# Reading a Nanobody Interface One Change at a Time

The target was a DUF982 domain-containing protein from Rhizobiaceae.

Target sequence: MSTLVIESDFTVAWKVPVQVRVGRGFVESVRGPEEGLQYLSYRWPVTSGTCYDEARLKCLRALQKRFPCEAARDAFILAAQEARMLAS

Starting nanobody, numbered sequentially: EVQLVESGGGLVQPGGSLRLSCAASGSTISTNLVAWYRQAPGKGRELVAGIVFKDNTLYADSVKGRFTISRDNAKNTLYLQMNSLRPEDTAVYYCAFYKFIPSRNTVRLYWGQGTLVTVSS

Co-folded model of the target and the binder:
């Protein structure tokens, strides 16, 4: 019989959101690694590439308190640049 | 309350296989991010495999091609099929479930107690 272990709630927001544009749409703000993973999963134009793969791994690790949240932001920016989605 | 019950660990010879299970209750795992982590003696806990949105899977380079993460949403259970096991896979394996709380922009992270996998002659 296993005992559940809970870690305390922790903040997973980026201090400065990342601005992206999906296709020809409006600029949208991505505010943390959870939203980042949603964009990488549902809104990305090409689901491949070195930066794409790294951003997914680092955002997931950040959500599990195993990678710095702001460093995951850096990886997401590189993936957005790779996909030509970075708006600023 | 959320509970995670891991099972399936044990002693196995190199080249062998094991299947780990993590039964969840108190929350639905089908709509959330889930992962297996492992912790070898004297090392930190490292990501082994995860399932993210749209059922996309992720693997650490050290286990690609040998391990397969999956889930059975009807049973609310996460699995890790481990094939071609090596001594360096020896570790306590933990399943992890996170719950995102949008109103507070925070995460609550749940871990099982772990199941020991020993790969030795």
């Amino acid at each position: 019989m296993s005992t559940l272990v809970i870690e305390s709630d922790f903040t997973v927001a980026w201090k400065v959101p990342v601005q992206v544009r999906v296709g020809r749409g409006f600029v949208e703000s991505v505010r943390g690694p959870e939203e980042g993973l949603q964009y990488l999963s549902y809104r990305w134009p090409v689901t491949s590439g070195t930066c794409y793969d790294e951003a997914r791994l680092k955002c997931l690790r950040a959500l599990q308190k195993r990678f710095p949240c702001e460093a995951a932001r850096d990886a997401f920016i590189l993936a957005a640049q790779e996909a030509r989605m970075l708006a600023s | 309350e959320v509970q995670l019950v891991e099972s399936g660990g044990g002693l196995v010879q190199p080249g062998g296989s094991l299947r780990l299970s993590c039964a969840a209750s108190g929350s639905t795992i089908s709509t959330n991010l889930v992962a297996w982590y492992r912790q070898a003696p004297g090392k930190g806990r490292e990501l082994v495999a995860g399932i993210v949105f749209k059922d996309n899977t992720l693997y650490a380079d050290s286990v690609k091609g040998r391990f397969t993460i999956s889930r059975d949403n009807a049973k609310n259970t996460l699995y890790l099929q481990m094939n071609s096991l090596r001594p360096e896979d020896t570790a306590v394996y933990y399943c992890a479930f996170y719950k995102f709380i949008p109103s507070r922009n925070t995460v609550r992270l749940y871990w099982g107690q772990g199941t020991l996998v020993t790969v030795s002659s």

Every structure and every verdict on binding here came from computation; nothing was measured.

## 1. Arginine in place of Lys54

Flag on arginine in place of Lys54: a possible affinity gain, by prediction. The change was carried forward, so the parent sequence, meaning the best design so far, now had Arg54. This CDR2 residue of the binder had packed on the target's Ser41 and Tyr42 as lysine. As arginine it kept Tyr42 and hydrogen-bonded to the backbone of Ser41. Both side chains are positively charged, so the gain probably owed more to arginine's greater capacity for hydrogen bonding than to charge.

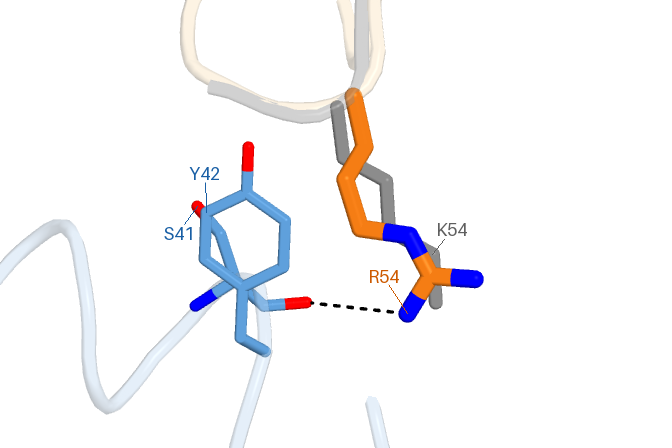
Arginine in place of Lys54, with the old side chain in gray, the new one in orange, and the target's Ser41 and Tyr42 in blue. Dashes in these pictures mark polar contacts in a single prediction; some don't hold up in repeat predictions, and the text doesn't count them.

## 2. Leucine in place of Asn56

In the presence of leucine in place of Asn56, predicted binding to the target appeared greatly diminished, and the parent sequence stood. Asn56, also in CDR2, had made only marginal contact with the target's Arg56. Leu56 packed against that arginine more fully, but elsewhere the binder's Tyr37 lost its packing on Gln64 and Leu47 lost Leu60. A likely reason is that a greasy side chain suited this polar, charged spot poorly.

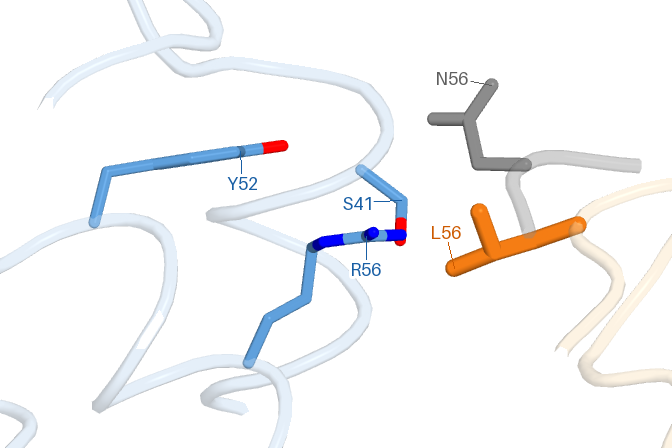
Leucine in place of Asn56, drawn with the target's Ser41, Tyr52 and Arg56.

## 3. Proline in place of Tyr110

For the variant with proline in place of Tyr110, the predicted affinity declined steeply, and the change was dropped. Tyr110 sits late in CDR3, where it had packed on the target's Leu4 and Ile6. The model could not place the proline variant reliably, so its new contacts could not be read. Proline lacks the aromatic ring and stiffens the backbone, and either could have contributed to the loss.

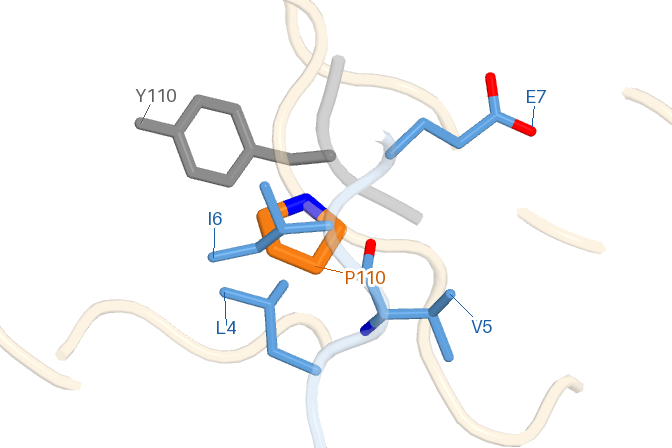
Proline in place of Tyr110, laid onto the earlier design's pose, with the target's Leu4, Val5, Ile6 and Glu7.

## 4. Tyrosine in place of Val107

Flag on tyrosine in place of Val107: a possible affinity loss, and a large one by prediction. The parent sequence was kept. Val107, in CDR3, had paired backbone to backbone with the target's Phe10 while its side chain packed on Phe10 and Val12. With tyrosine, no trustworthy placement emerged. The much larger side chain may simply not have fitted where the compact valine had been.

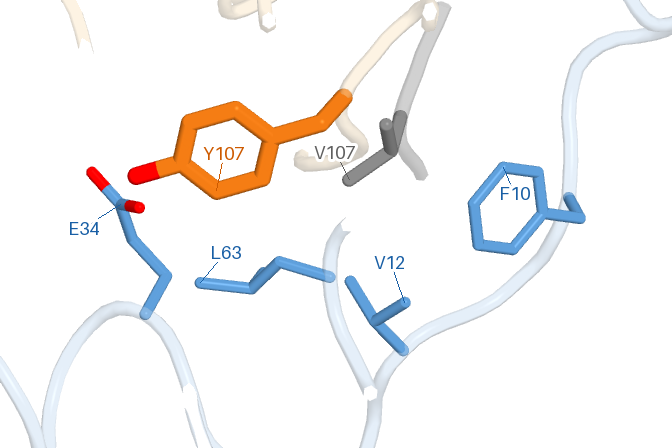
Tyrosine in place of Val107, laid onto the earlier design's pose, with the target's Phe10, Val12, Glu34 and Leu63.

## 5. Tyrosine in place of Asn105

In the presence of tyrosine in place of Asn105, predicted binding to the target appeared enhanced, and Tyr105 joined Arg54 in the parent sequence. Asn105, in CDR3, had shared a backbone hydrogen bond with the target's Val12 and packed on Ala13. Tyr105 kept both, and added packing on Val12, Arg31 and Glu35 and a hydrogen bond to Glu35. The likely benefit was reach: a large aromatic side chain with a polar hydroxyl could cover more of this mixed surface.

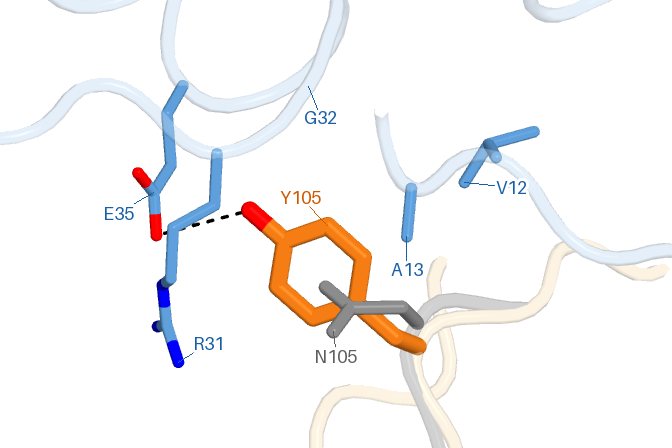
Tyrosine in place of Asn105, drawn with the target's Val12, Ala13, Arg31, Gly32 and Glu35.

## 6. Leucine in place of Asn56, on the new parent

For the variant with leucine in place of Asn56, now tried alongside Tyr105, the predicted affinity again declined sharply. The parent sequence stayed as it was. This time Leu56 packed on the target's Ser41 and Tyr42, while Arg54 lost its hydrogen bond to the Ser41 backbone and Val52 lost Leu60. As in the second round, leucine gained contacts of its own without a predicted benefit. Its inability to hydrogen-bond through its side chain is a plausible reason.

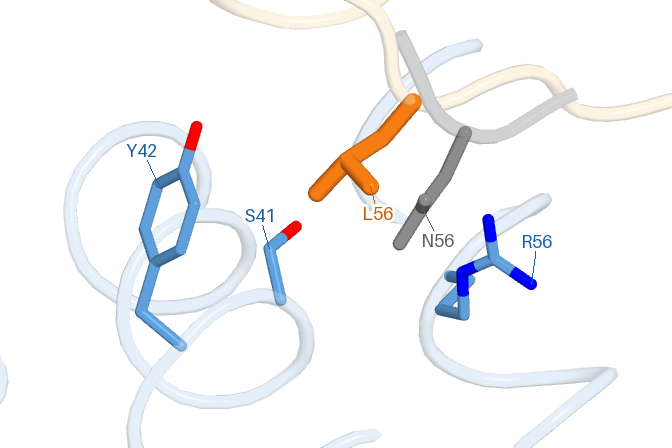
Leucine in place of Asn56 in the later parent, drawn with the target's Ser41, Tyr42 and Arg56.

## 7. Alanine in place of Leu58

Flag on alanine in place of Leu58: a possible affinity loss, again predicted to be large. The change was not kept. Leu58, at the end of CDR2, had packed on the target's Arg56, Leu57 and Leu60. Ala58 held only Leu57, and the binder's Leu33 also lost Leu60. The small side chain probably left nonpolar surface uncovered.

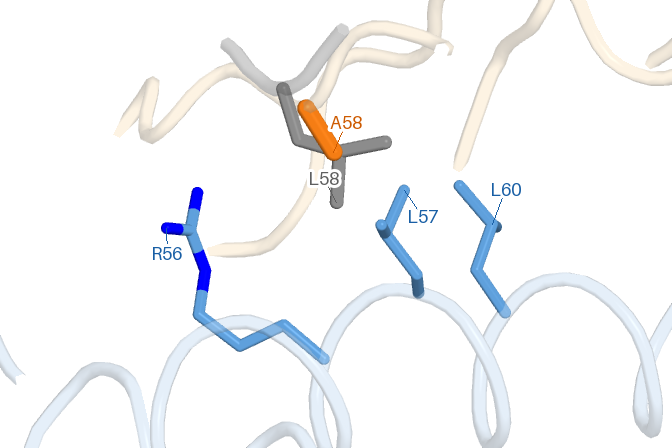
Alanine in place of Leu58, drawn with the target's Arg56, Leu57 and Leu60.

## 8. Aspartate in place of Tyr105

In the presence of aspartate in place of Tyr105, predicted binding to the target appeared much diminished, and Tyr105 stayed. That CDR3 tyrosine had packed on the target's Val12, Ala13, Arg31 and Glu35 and hydrogen-bonded to Glu35. The aspartate variant had no reliable modelled placement. Aspartate is smaller and negatively charged, so it probably lost coverage and may have been repelled by Glu35, despite Arg31 nearby.

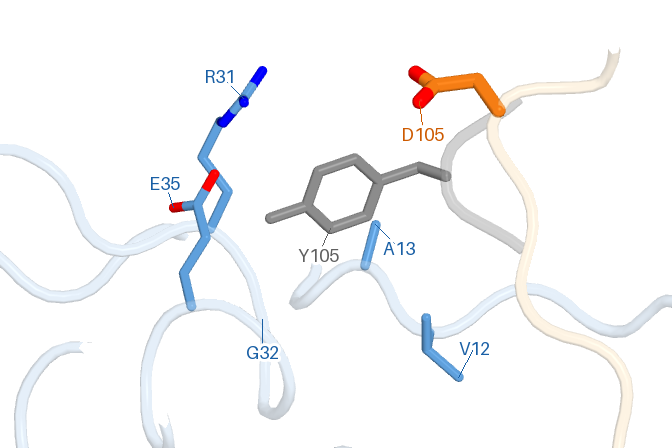
Aspartate in place of Tyr105, laid onto the earlier design's pose, with the target's Val12, Ala13, Arg31, Gly32 and Glu35.

## 9. Leucine in place of Phe100

For the variant with leucine in place of Phe100, the predicted affinity declined by a wide margin, and the parent sequence was retained. Phe100, in CDR3, had packed on the target's Val12 and Glu34. Leu100 kept Glu34 but lost Val12. Nearby, Tyr105 also lost its packing on Val12, and Tyr98 lost a hydrogen bond to Glu34. Leucine is smaller and has no aromatic ring, which probably left this patch less well covered.

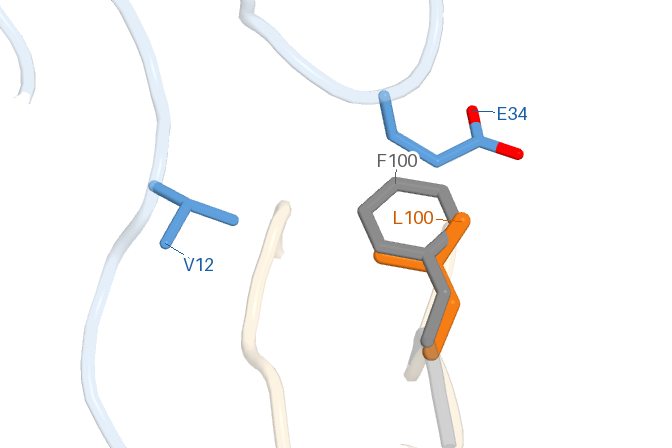
Leucine in place of Phe100, drawn with the target's Val12 and Glu34.

## 10. Phenylalanine in place of Leu33

Flag on phenylalanine in place of Leu33: a possible affinity loss, predicted to be large. The change was set aside. Leu33, in CDR1, had packed on the target's Leu60. Phe33 kept that contact and added Gln64, and the binder's Arg104 gained a salt bridge with Asp9. Against this, Arg54 lost both its hydrogen bond to the Ser41 backbone and its packing on Tyr42. The bulkier ring may have disturbed the neighboring fit.

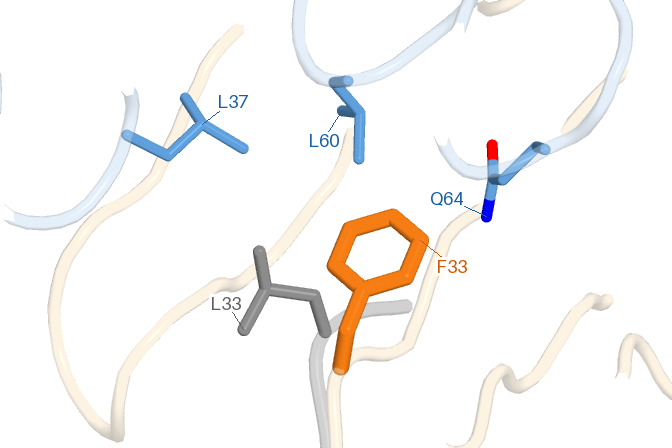
Phenylalanine in place of Leu33, drawn with the target's Leu37, Leu60 and Gln64.

## 11. Tryptophan in place of Leu33

In the presence of tryptophan in place of Leu33, predicted binding to the target appeared far weaker, and leucine remained in the parent sequence. Trp33 gave up the target's Leu60 and packed on Glu34 and Leu63 instead. Tyr98 exchanged its hydrogen bond to Glu34 for one to Gln64, and Arg54 again lost the Ser41 backbone. As with phenylalanine, size is the likeliest problem.

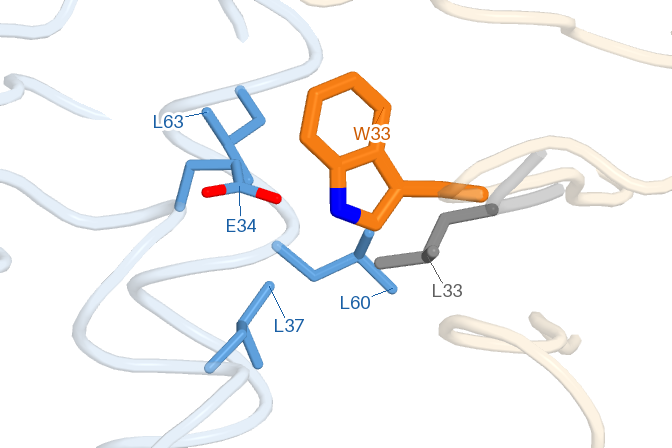
Tryptophan in place of Leu33, drawn with the target's Glu34, Leu37, Leu60 and Leu63.

## 12. Lysine in place of Arg104

For the variant with lysine in place of Arg104, the predicted affinity held steady, and the change was not carried forward. This CDR3 residue had no lasting contact with the target as arginine, and none as lysine. The positive charge was also preserved, so a neutral result fits.

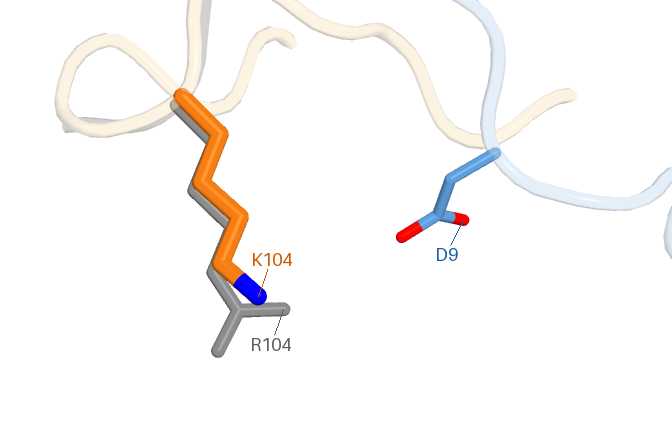
Lysine in place of Arg104, drawn with the target's Asp9.

## 13. Phenylalanine in place of Leu58

Flag on phenylalanine in place of Leu58: a possible affinity loss, with a large drop predicted. The parent sequence kept its leucine. Phe58 still packed on the target's Arg56 and Leu60 but lost Leu57. Around it, Val52 lost Leu60, Leu47 lost Arg61, and Arg54 lost its hydrogen bond to the Ser41 backbone. Alanine had probably been too small here; phenylalanine was probably too large.

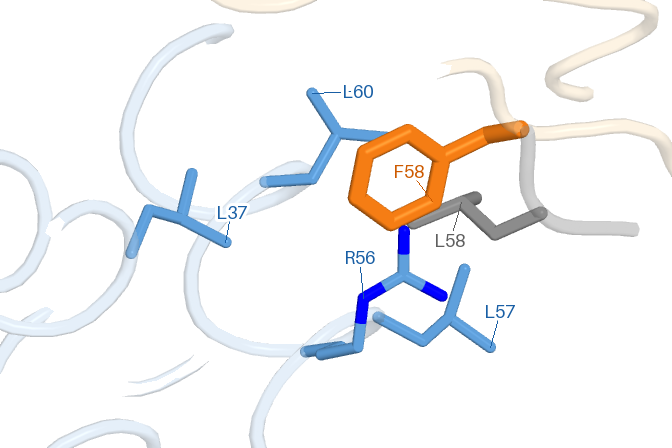
Phenylalanine in place of Leu58, drawn with the target's Leu37, Arg56, Leu57 and Leu60.

## 14. Serine in place of Val34

In the presence of serine in place of Val34, predicted binding to the target appeared diminished, though less drastically than in the round before. The change was dropped. Val34, in CDR1, had no steady contact with the target, and Ser34 only grazed Gln64. Phe53 lost Ser41 and Tyr98 lost its hydrogen bond to Glu34. The contacts do not fully explain the result; losing a nonpolar side chain may have weakened support within the binder.

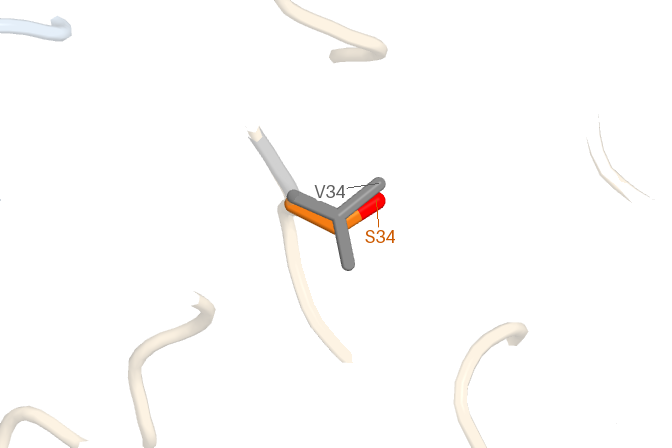
Serine in place of Val34, with no target residue close enough to be drawn.

## 15. Valine in place of Leu109

For the variant with valine in place of Leu109, the predicted affinity declined, plainly but not severely, and leucine was kept. This CDR3 residue held its backbone hydrogen bond with the target's Glu7 and its packing on Phe10 and Gln64, but its packing on Glu7 was lost. Tyr98 also lost its hydrogen bond to Glu34, while Trp111 gained one to Glu7. Valine's shorter side chain probably covered slightly less surface.

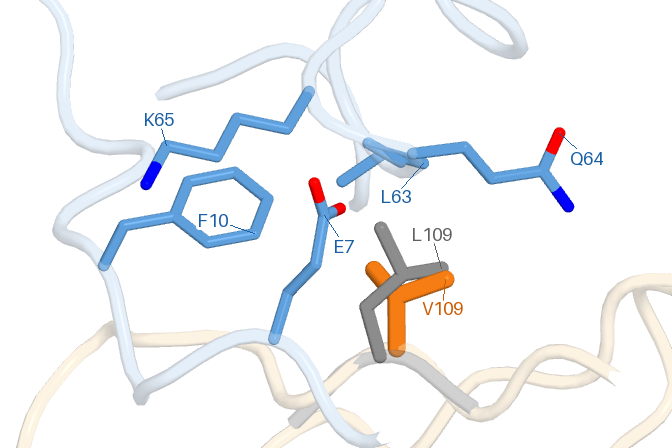
Valine in place of Leu109, drawn with the target's Glu7, Phe10, Leu63, Gln64 and Lys65.

## 16. Aspartate in place of Leu58

Flag on aspartate in place of Leu58: a possible affinity gain, by prediction. The change was carried forward. Asp58 kept packing on the target's Leu57 and Leu60, gave up Arg56, and formed salt bridges with Arg61 and Arg66. Leu33 gained Leu63 and Gln64, although Tyr37 lost its contacts with Gln64 and Arg66. Opposite charges are the likely reason: alanine and phenylalanine had offered no partner for those arginines.

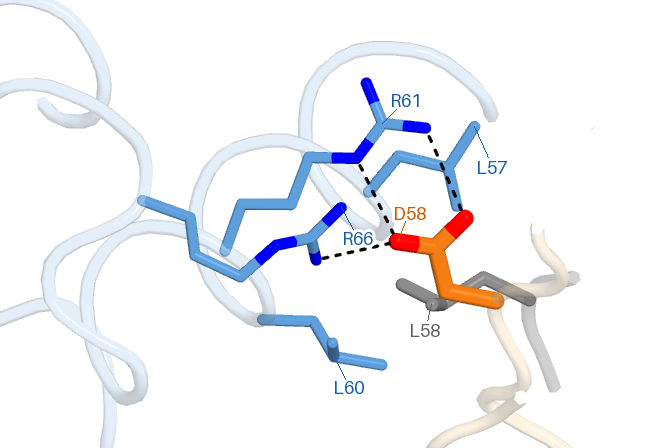
Aspartate in place of Leu58, with the old binder laid onto the new pose and the target's Leu57, Leu60, Arg61 and Arg66.

## The best design and what this target wants

The best design overall was the one from the sixteenth round, which carried Arg54, Asp58 and Tyr105. It was predicted to bind far better than the starting nanobody.

Final sequence: EVQLVESGGGLVQPGGSLRLSCAASGSTISTNLVAWYRQAPGKGRELVAGIVFRDNTDYADSVKGRFTISRDNAKNTLYLQMNSLRPEDTAVYYCAFYKFIPSRYTVRLYWGQGTLVTVSS

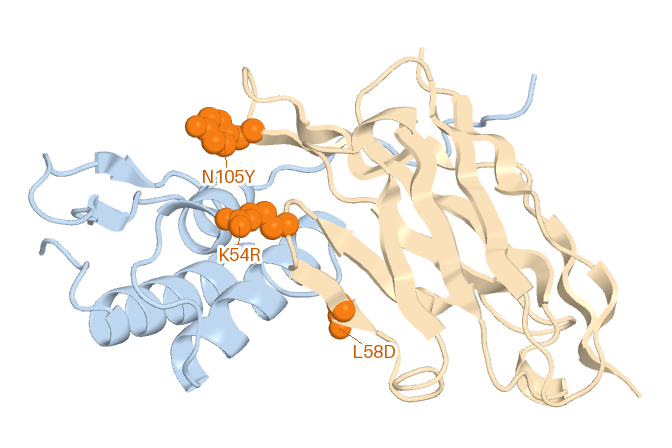
The whole final complex, with the target in pale blue, the binder in pale orange, and the side chains that differ from the start as orange spheres.

The predictions favored a binder that met this target with two loops of different character. In CDR3, they favored aromatic side chains at 100 and 105, the latter able to hydrogen-bond to the target's Glu35; a compact valine at 107, beside Phe10 and Val12; leucine over valine at 109; and tyrosine over proline at 110. Aspartate at 105 was strongly disfavored.

In CDR2, they favored arginine at 54, near Ser41 and Tyr42, and polar asparagine over leucine at 56. In the final model, Asn56 hydrogen-bonded to Ser41. Position 58 wanted a negative charge facing Arg61 and Arg66; among the uncharged options, leucine fared better than alanine or phenylalanine.

In CDR1, leucine at 33 was preferred to larger aromatic residues, and valine at 34 to serine, even without steady contact with the target. Position 104 tolerated arginine or lysine.

The broader lesson is to match charge and size together, and not to count a new contact as a gain until its effect on the neighbors is clear. Most positions were tested with only one or two substitutions, so these remain computed preferences rather than rules.